Engineer: The target is a DNA polymerase beta-like N-terminal domain-containing protein from a Dehalococcoidia bacterium, and the binder is an antibody Fv.

Target sequence: MVSNKEIAELFDSMASLLEIKGDSIFKIRAYRRAARIIEQLPTPLEQAIKDGVNLMSIPGIGKAISNKIEEMVSTGKVATYERLKGELSPRNL

Starting design: VH: QVQLVQSGAEVKKPGSSVKVSCKASGGSFSKDAFSWVRQAPGQGLEWMGGIILKFDIINYAQKFQGRVTITADESTSTAYMELSSLRSEDTAVYYCARNPSYRTPRNVIWGQGTMVTVSS VL: DIQMTQSPSTLSASVGDRVTITCRASRDVSNNLAWYQQKPGKAPKLLIYLADSLESGVPSRFSGSGSGTEFTLTISSLQPDDFATYYCQQGNFYRGYTFGGGTKVEIK

Modelled complex:
Amino acid sequence: MVSNKEIAELFDSMASLLEIKGDSIFKIRAYRRAARIIEQLPTPLEQAIKDGVNLMSIPGIGKAISNKIEEMVSTGKVATYERLKGELSPRNL
Amino acid sequence: QVQLVQSGAEVKKPGSSVKVSCKASGGSFSKDAFSWVRQAPGQGLEWMGGIILKFDIINYAQKFQGRVTITADESTSTAYMELSSLRSEDTAVYYCARNPSYRTPRNVIWGQGTMVTVSS
Amino acid sequence: DIQMTQSPSTLSASVGDRVTITCRASRDVSNNLAWYQQKPGKAPKLLIYLADSLESGVPSRFSGSGSGTEFTLTISSLQPDDFATYYCQQGNFYRGYTFGGGTKVEIK
Repeated sequence: MVSNKEIAELFDSMASLLEIKGDSIFKIRAYRRAARIIEQLPTPLEQAIKDGVNLMSIPGIGKAISNKIEEMVSTGKVATYERLKGELSPRNL
Repeated sequence: QVQLVQSGAEVKKPGSSVKVSCKASGGSFSKDAFSWVRQAPGQGLEWMGGIILKFDIINYAQKFQGRVTITADESTSTAYMELSSLRSEDTAVYYCARNPSYRTPRNVIWGQGTMVTVSS
Repeated sequence: DIQMTQSPSTLSASVGDRVTITCRASRDVSNNLAWYQQKPGKAPKLLIYLADSLESGVPSRFSGSGSGTEFTLTISSLQPDDFATYYCQQGNFYRGYTFGGGTKVEIK
């Protein structure tokens, strides 16, 4: 079971990896904001998905963020996070 | 609140190695990023490398690649920098610092510096 | 490595003067630029982060501006405590951090 805290930590971690890489400040801010919104949600996102709730109905959650939430809930992994982590691994530096 | 205390001054011969420690107290070690920065007498600041503990990311400045090793021991809250094949131009003060650019932290903390003198 | 060219290397000024120090990056660093002050025998002190954000406890006479490749540190009215050496630093960890060569601000 994936908690809202775990999903928020994923987005915060993606923002941090983008910051380390020196990527767009707009992307970094978007992921940070998503993490804060998810942290404060009263309802578990895993349950919302099971109930068929459109995650884009949540203020501040757009299509890209919604897709990543669904990916995390369904697979336990987000390809974007794994790619960023791989790019910054000691083998690539 | 957070303090960085470095190991003491060292005098080294050319060709040897030096390992400088940086002990962090009063904070969370495992979420920090640390840099090593040196300054030769009368010269500017020079970034040697750093470690981001949360993600196990290590990088070195190209100038020091192959001679510098940066490690950390979470159990003792201590970061280390080892510089090998020392030369006289490695005489400098070596600083450890928490990296501000990683999370744009408002409270960048520097160690007191460690003087390393390399003389024949 | 991203090269940081800082100018001037030395600057003579009087108390009350407006002081401007510039820093140029060899490639776009966005706003990922910090300014440090250093006095002899002391560790550097952070003044400005993210190009224009003032660190807590730093006097408001210090300001930073710029983005991309061109950056400026300004001291609006130089005080006796401001005679020091100033460094810019770009903060791309992946490419490796780099400092500018420094600007020593001296009494005229």

What does the site look like?

Analyst: It is mostly helical, with hydrophobic L17, I20 and L88 among polar and charged residues such as S13, S16, E19 and R32. The Fv meets it with CDR-H2 and CDR-H3 of VH and CDR-L3 of VL. Numbering is sequential along each chain. Every structure and binding effect here comes from computation, not measurement.

Engineer: What does VH F55Y, in CDR-H2, do?

Analyst: It is predicted to impair binding severely. The phenylalanine rests against target S13, S16, L17 and I20, while the tyrosine variant has no reliable pose. The added hydroxyl may be hard to accommodate there.

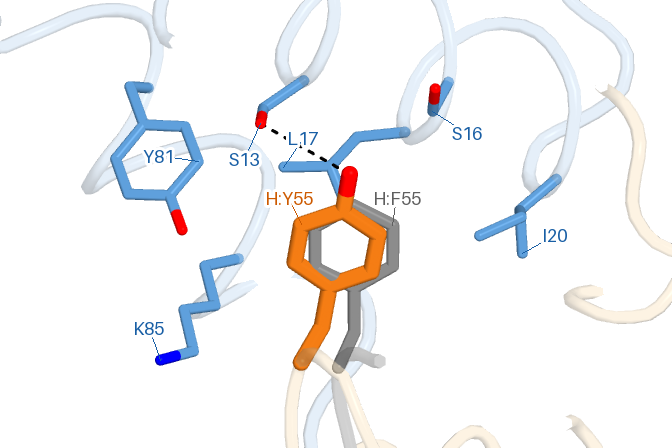
VH F55Y near target S13, S16, L17 and I20, with the old side chain gray, the new one orange and target residues blue. The close-ups each come from a single predicted structure, whose polar contacts are dashed; the text counts only contacts that most of the models share.

Engineer: And VL F93M, in CDR-L3?

Analyst: That variant is far less likely to bind, by the model. The original ring lies against target I20, and with methionine the complex cannot be placed with confidence. A flexible chain may be a poor substitute for a flat, rigid surface.

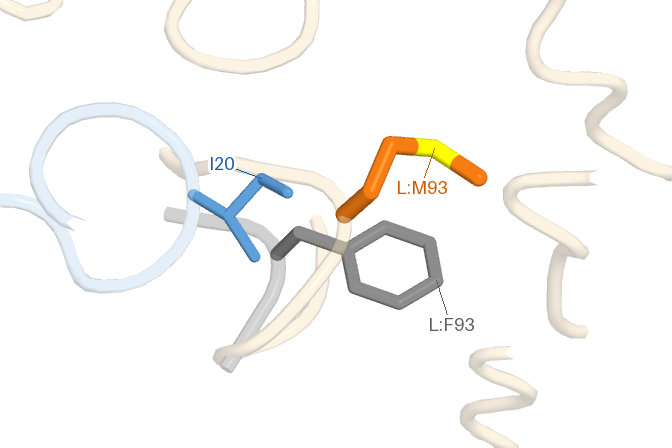
VL F93M overlaid on the earlier pose, beside target I20.

Engineer: How does VH R103G fare in CDR-H3?

Analyst: It is predicted to improve binding, and this variant becomes the working design. The arginine presses against target R32, putting two positive charges together. Glycine only grazes target E19 and I20, so the gain plausibly comes from relieving repulsion and giving the loop more freedom.

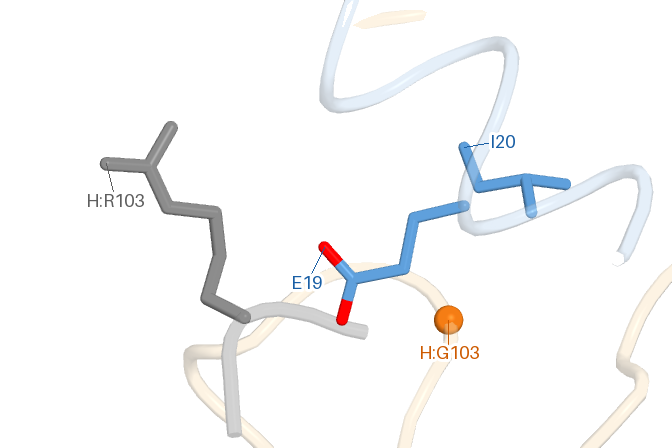
VH R103G near target E19 and I20, with the old binder overlaid on the new pose.

Engineer: What about its neighbour, with VH T104N?

Analyst: By the model, this variant is less likely to bind. In the working design, the threonine hydrogen-bonds to target E19 through both backbone and side chain. Asparagine keeps no stable contact, which suggests that being polar is not enough without the right geometry.

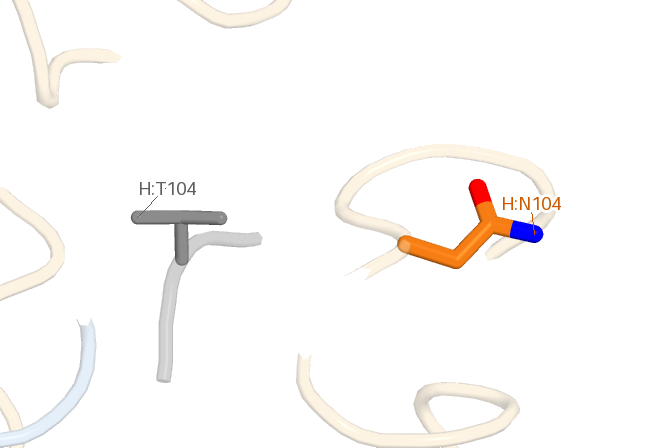
VH T104N, with the old binder overlaid on the new pose.

Engineer: Suppose VH I58D, VH S101R and VL Y94I come together.

Analyst: Together they are predicted to impair binding badly, and no dependable pose emerges. VH I58 and S101 only brush target L93 and E19, respectively. VL Y94 lies against target K21, L88 and L93 and forms a backbone-to-backbone hydrogen bond with I20. Losing that ring is a plausible cause, but so are the two new charges.

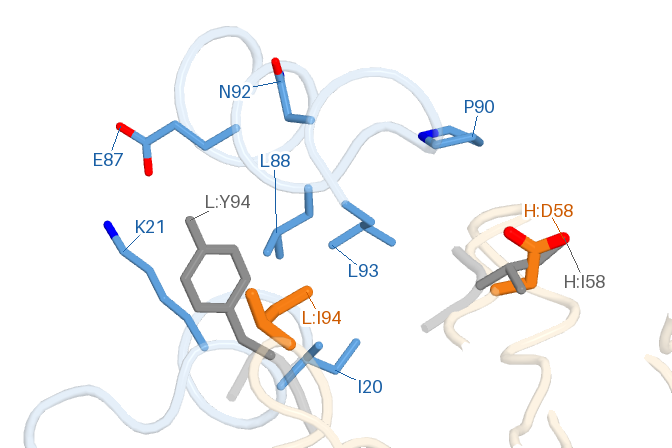
VL Y94I and VH I58D, with target I20, K21, L88 and L93.

Engineer: And VH N59L and G103V with VL Y94F?

Analyst: This combination is much less likely to bind, by the model, and its placement is uncertain. VH N59 hardly reaches target L93, valine adds a branched side chain where glycine sits near target E19 and I20, and VL Y94 loses its hydroxyl. No one change can be singled out.

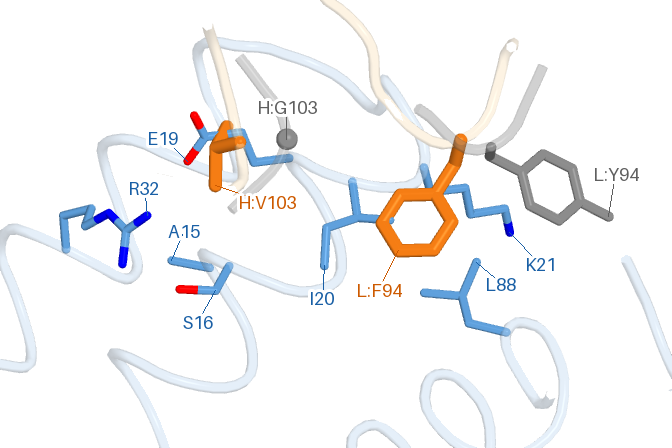
VL Y94F and VH G103V overlaid on the earlier pose, near target E19, I20, K21 and L88.

Engineer: What happens with VH G103S alone?

Analyst: The change is predicted to impair binding. Serine makes fuller contact with target I20 than glycine does, so contacts alone do not explain it. The loop may need a backbone shape that glycine adopts more easily.

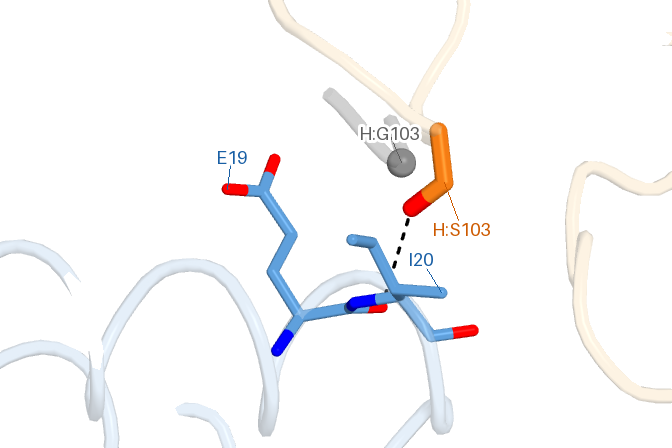
VH G103S beside target E19 and I20.

Engineer: And an acidic residue there, VH G103D?

Analyst: The model makes that variant far less likely to bind, with no trustworthy pose. Aspartate might seem a partner for target R32, but the glycine it replaces also sits near the negative E19. Repulsion could add to the cost of giving up glycine.

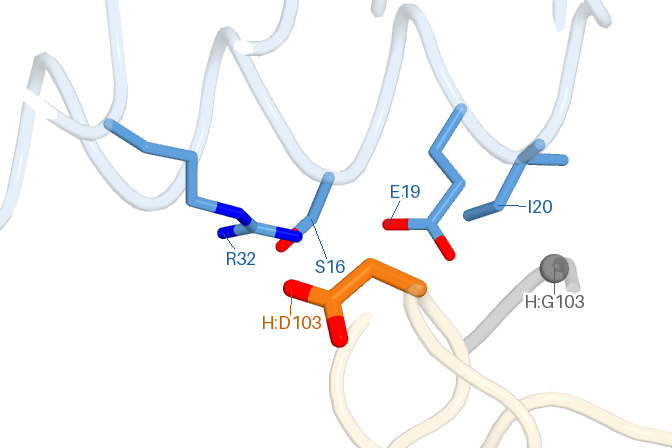
VH G103D overlaid on the earlier pose, near target S16, E19, I20 and R32.

Engineer: Back in CDR-H2, what does VH I57L do?

Analyst: It is predicted to impair binding. Isoleucine rests on target L88, and leucine reaches both L88 and I20. The added contact does not account for the result; perhaps isoleucine's branching near the backbone suits the loop better.

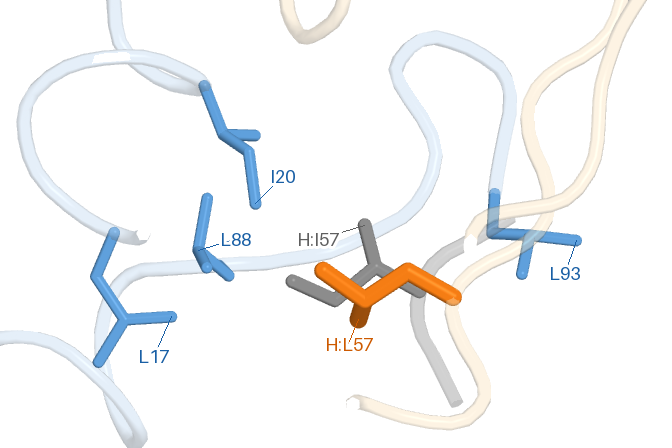
VH I57L with target L17, I20, L88 and L93.

Engineer: How about VH Y102S, in CDR-H3?

Analyst: This variant is more likely to bind, by the model, and takes over as the working design. Tyrosine lies against target S16 and I20, whereas serine just skims those two and E19. Less contact is no obvious route to a gain, though the ring may fit awkwardly in this version of the loop.

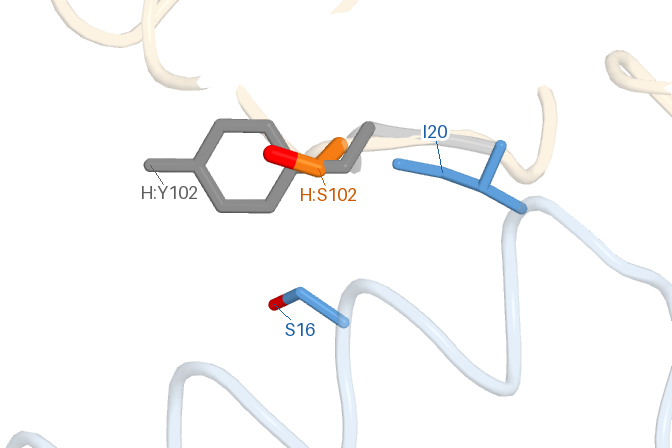
VH Y102S beside target S16 and I20.

Engineer: What follows from VH G103F?

Analyst: It is predicted to impair binding sharply. The ring settles against target S16 and I20, where glycine has only glancing contact with E19 and I20. As with serine at 103, more contact does not help, again suggesting that glycine matters for the loop's shape.

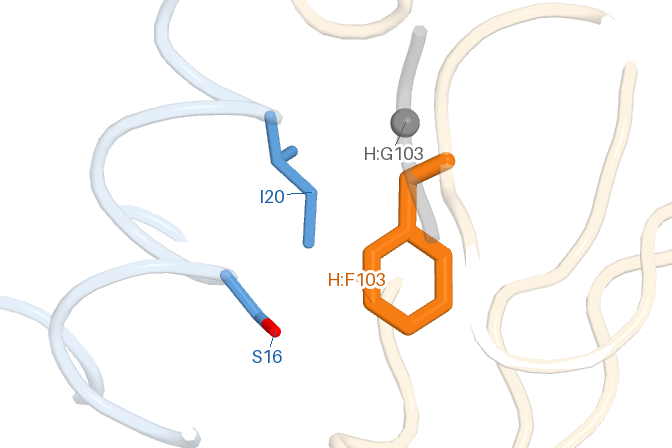
VH G103F against target S16 and I20.

Engineer: And VL N92I, in CDR-L3?

Analyst: That change is predicted to improve binding, so it joins the working design. Asparagine hydrogen-bonds to the backbone of target K21, while isoleucine lies against the adjacent loop residue G22. Glycine leaves an open surface, and covering it with a nonpolar group may be worth more than a hydrogen bond that competes with water.

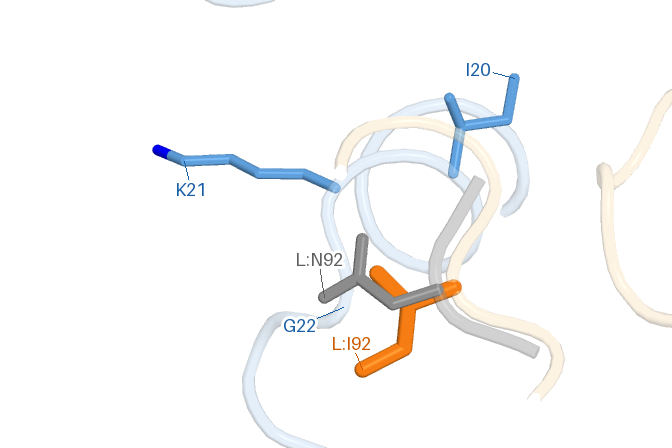
VL N92I near target I20, K21 and G22.

Engineer: What does the model make of VH F55K?

Analyst: The variant is far less likely to bind. Of phenylalanine's contacts with target S13, S16, L17 and I20, lysine keeps only L17. VH I57 also loses its hold on target I20 and L88. A slender, charged side chain seems unable to cover this patch or support the neighbouring contacts.

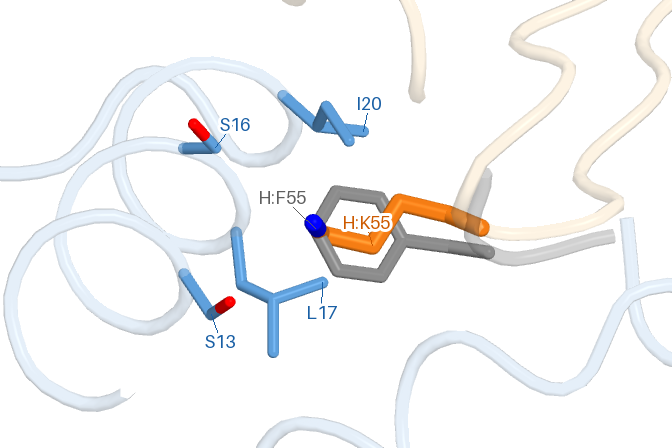
VH F55K with target S13, S16, L17 and I20.

Engineer: Take VH F55W, S101P and S102Y together.

Analyst: The set is predicted to improve binding and becomes the working design. Tryptophan keeps phenylalanine's contacts, extends to target K85 and hydrogen-bonds to target Y81. Its ring NH may find a partner that tyrosine's differently placed hydroxyl cannot. At VH 101, a faint contact shifts from target I20 to S16, and proline probably stiffens the loop. The restored VH Y102 forms a backbone hydrogen bond with target R32, which serine only brushes.

Elsewhere, VH T104 regains its backbone hydrogen bond to target E19 and VL N31 meets target I25, while VH I57 loses contact with I20. The credit belongs to the set, since no variant isolates one part of it.

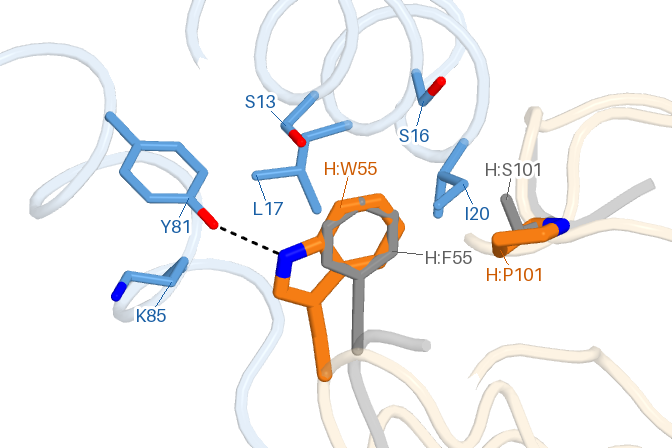
VH F55W and S101P, with target S13, S16, L17, I20, Y81 and K85.

Engineer: What about VH I57Y with VL F93W and Y94W?

Analyst: A large impairment of binding is predicted, and no convincing pose remains. All three side chains grow where contacts already exist: VH I57 on target L88, VL F93 on I20, and VL Y94 on K21, L88 and L93. Crowding is a reasonable guess, but the changes cannot be separated.

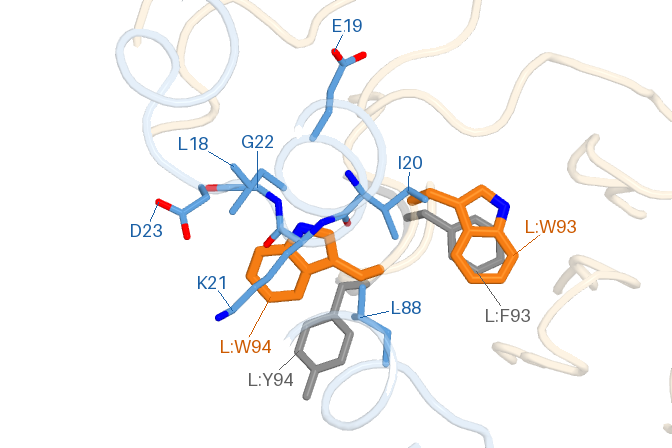
VL Y94W and F93W overlaid on the earlier pose, near target I20, K21, G22 and L88.

Engineer: And VH I57R by itself?

Analyst: By the model, it is much less likely to bind, and the pose is unreliable. A long, charged side chain replaces a compact hydrophobic one against target L88, probably a mismatch in both shape and chemistry.

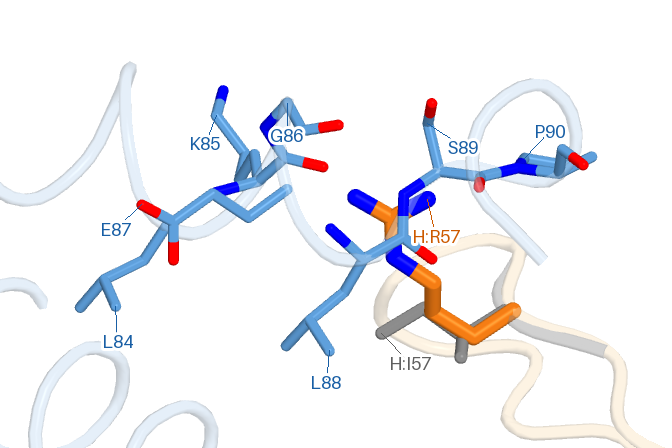
VH I57R overlaid on the earlier pose, near target K85, E87 and L88.

Engineer: How does VH I57L do alongside VL S30A and L50V?

Analyst: This variant is predicted to impair binding. VH L57 again adds target I20 to its contact with L88. In CDR-L1, alanine sits more firmly on target I25 than serine does, and in CDR-L2, valine, like leucine, scarcely reaches target E19. The outcome matches the earlier I57L variant, but the VL changes' own effects are unknown.

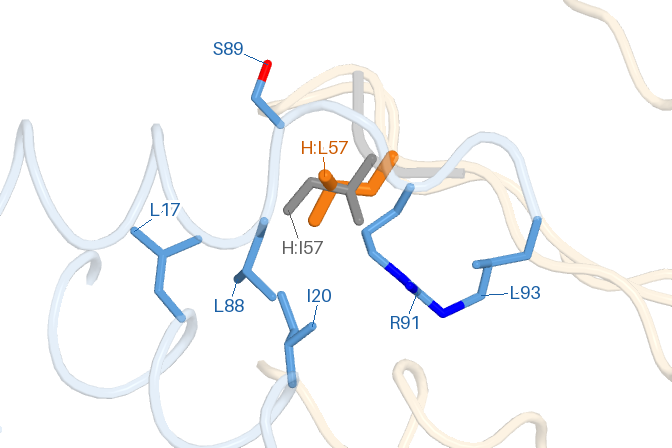
VH I57L with target L17, I20, L88 and L93.

Engineer: Which design comes out best overall?

Analyst: The one carrying VH F55W, S101P and R103G and VL N92I, with VH 102 back at its original tyrosine. It is far more likely to bind than the start, by the model, and its predicted interface is confident.

Final design: VH: QVQLVQSGAEVKKPGSSVKVSCKASGGSFSKDAFSWVRQAPGQGLEWMGGIILKWDIINYAQKFQGRVTITADESTSTAYMELSSLRSEDTAVYYCARNPPYGTPRNVIWGQGTMVTVSS VL: DIQMTQSPSTLSASVGDRVTITCRASRDVSNNLAWYQQKPGKAPKLLIYLADSLESGVPSRFSGSGSGTEFTLTISSLQPDDFATYYCQQGIFYRGYTFGGGTKVEIK

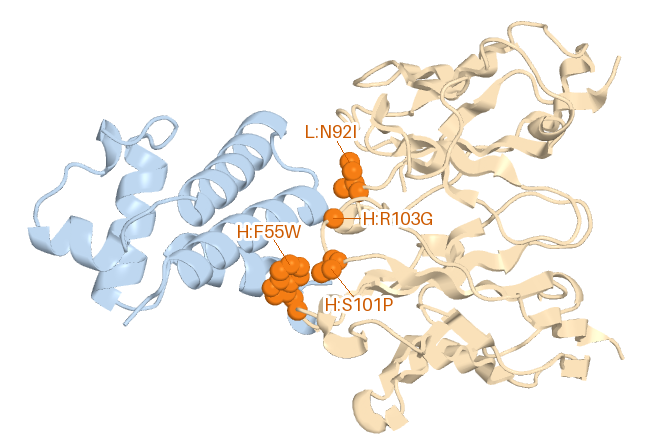
The final complex, with the target pale blue, the binder pale orange and side chains that differ from the start as orange spheres.

Engineer: So what does this target want from a binder?

Analyst: The predictions favor a hydrophobic cluster around target I20, made of VH I52, VH W55 and VL F93. VH 55 needs a suitably shaped ring, with tryptophan in the best design. VH I57 and VL Y94 cover target L88, with Y94 also hydrogen-bonding to the I20 backbone, and VL I92 covers target G22.

Among the polar contacts, VH T104 hydrogen-bonds to target E19, VH R106 forms a salt bridge with E19 despite lying near R32, and VH K54 hydrogen-bonds to target S13. Glycine is preferred at VH 103, while the choice at VH 102 appears to depend on its neighbours.

The predictions argue against any of the side chains tried at VH 103, tyrosine or lysine at VH 55, leucine or arginine at VH 57, asparagine at VH 104 and methionine at VL 93. On this surface, they favor a good fit over simply adding contact.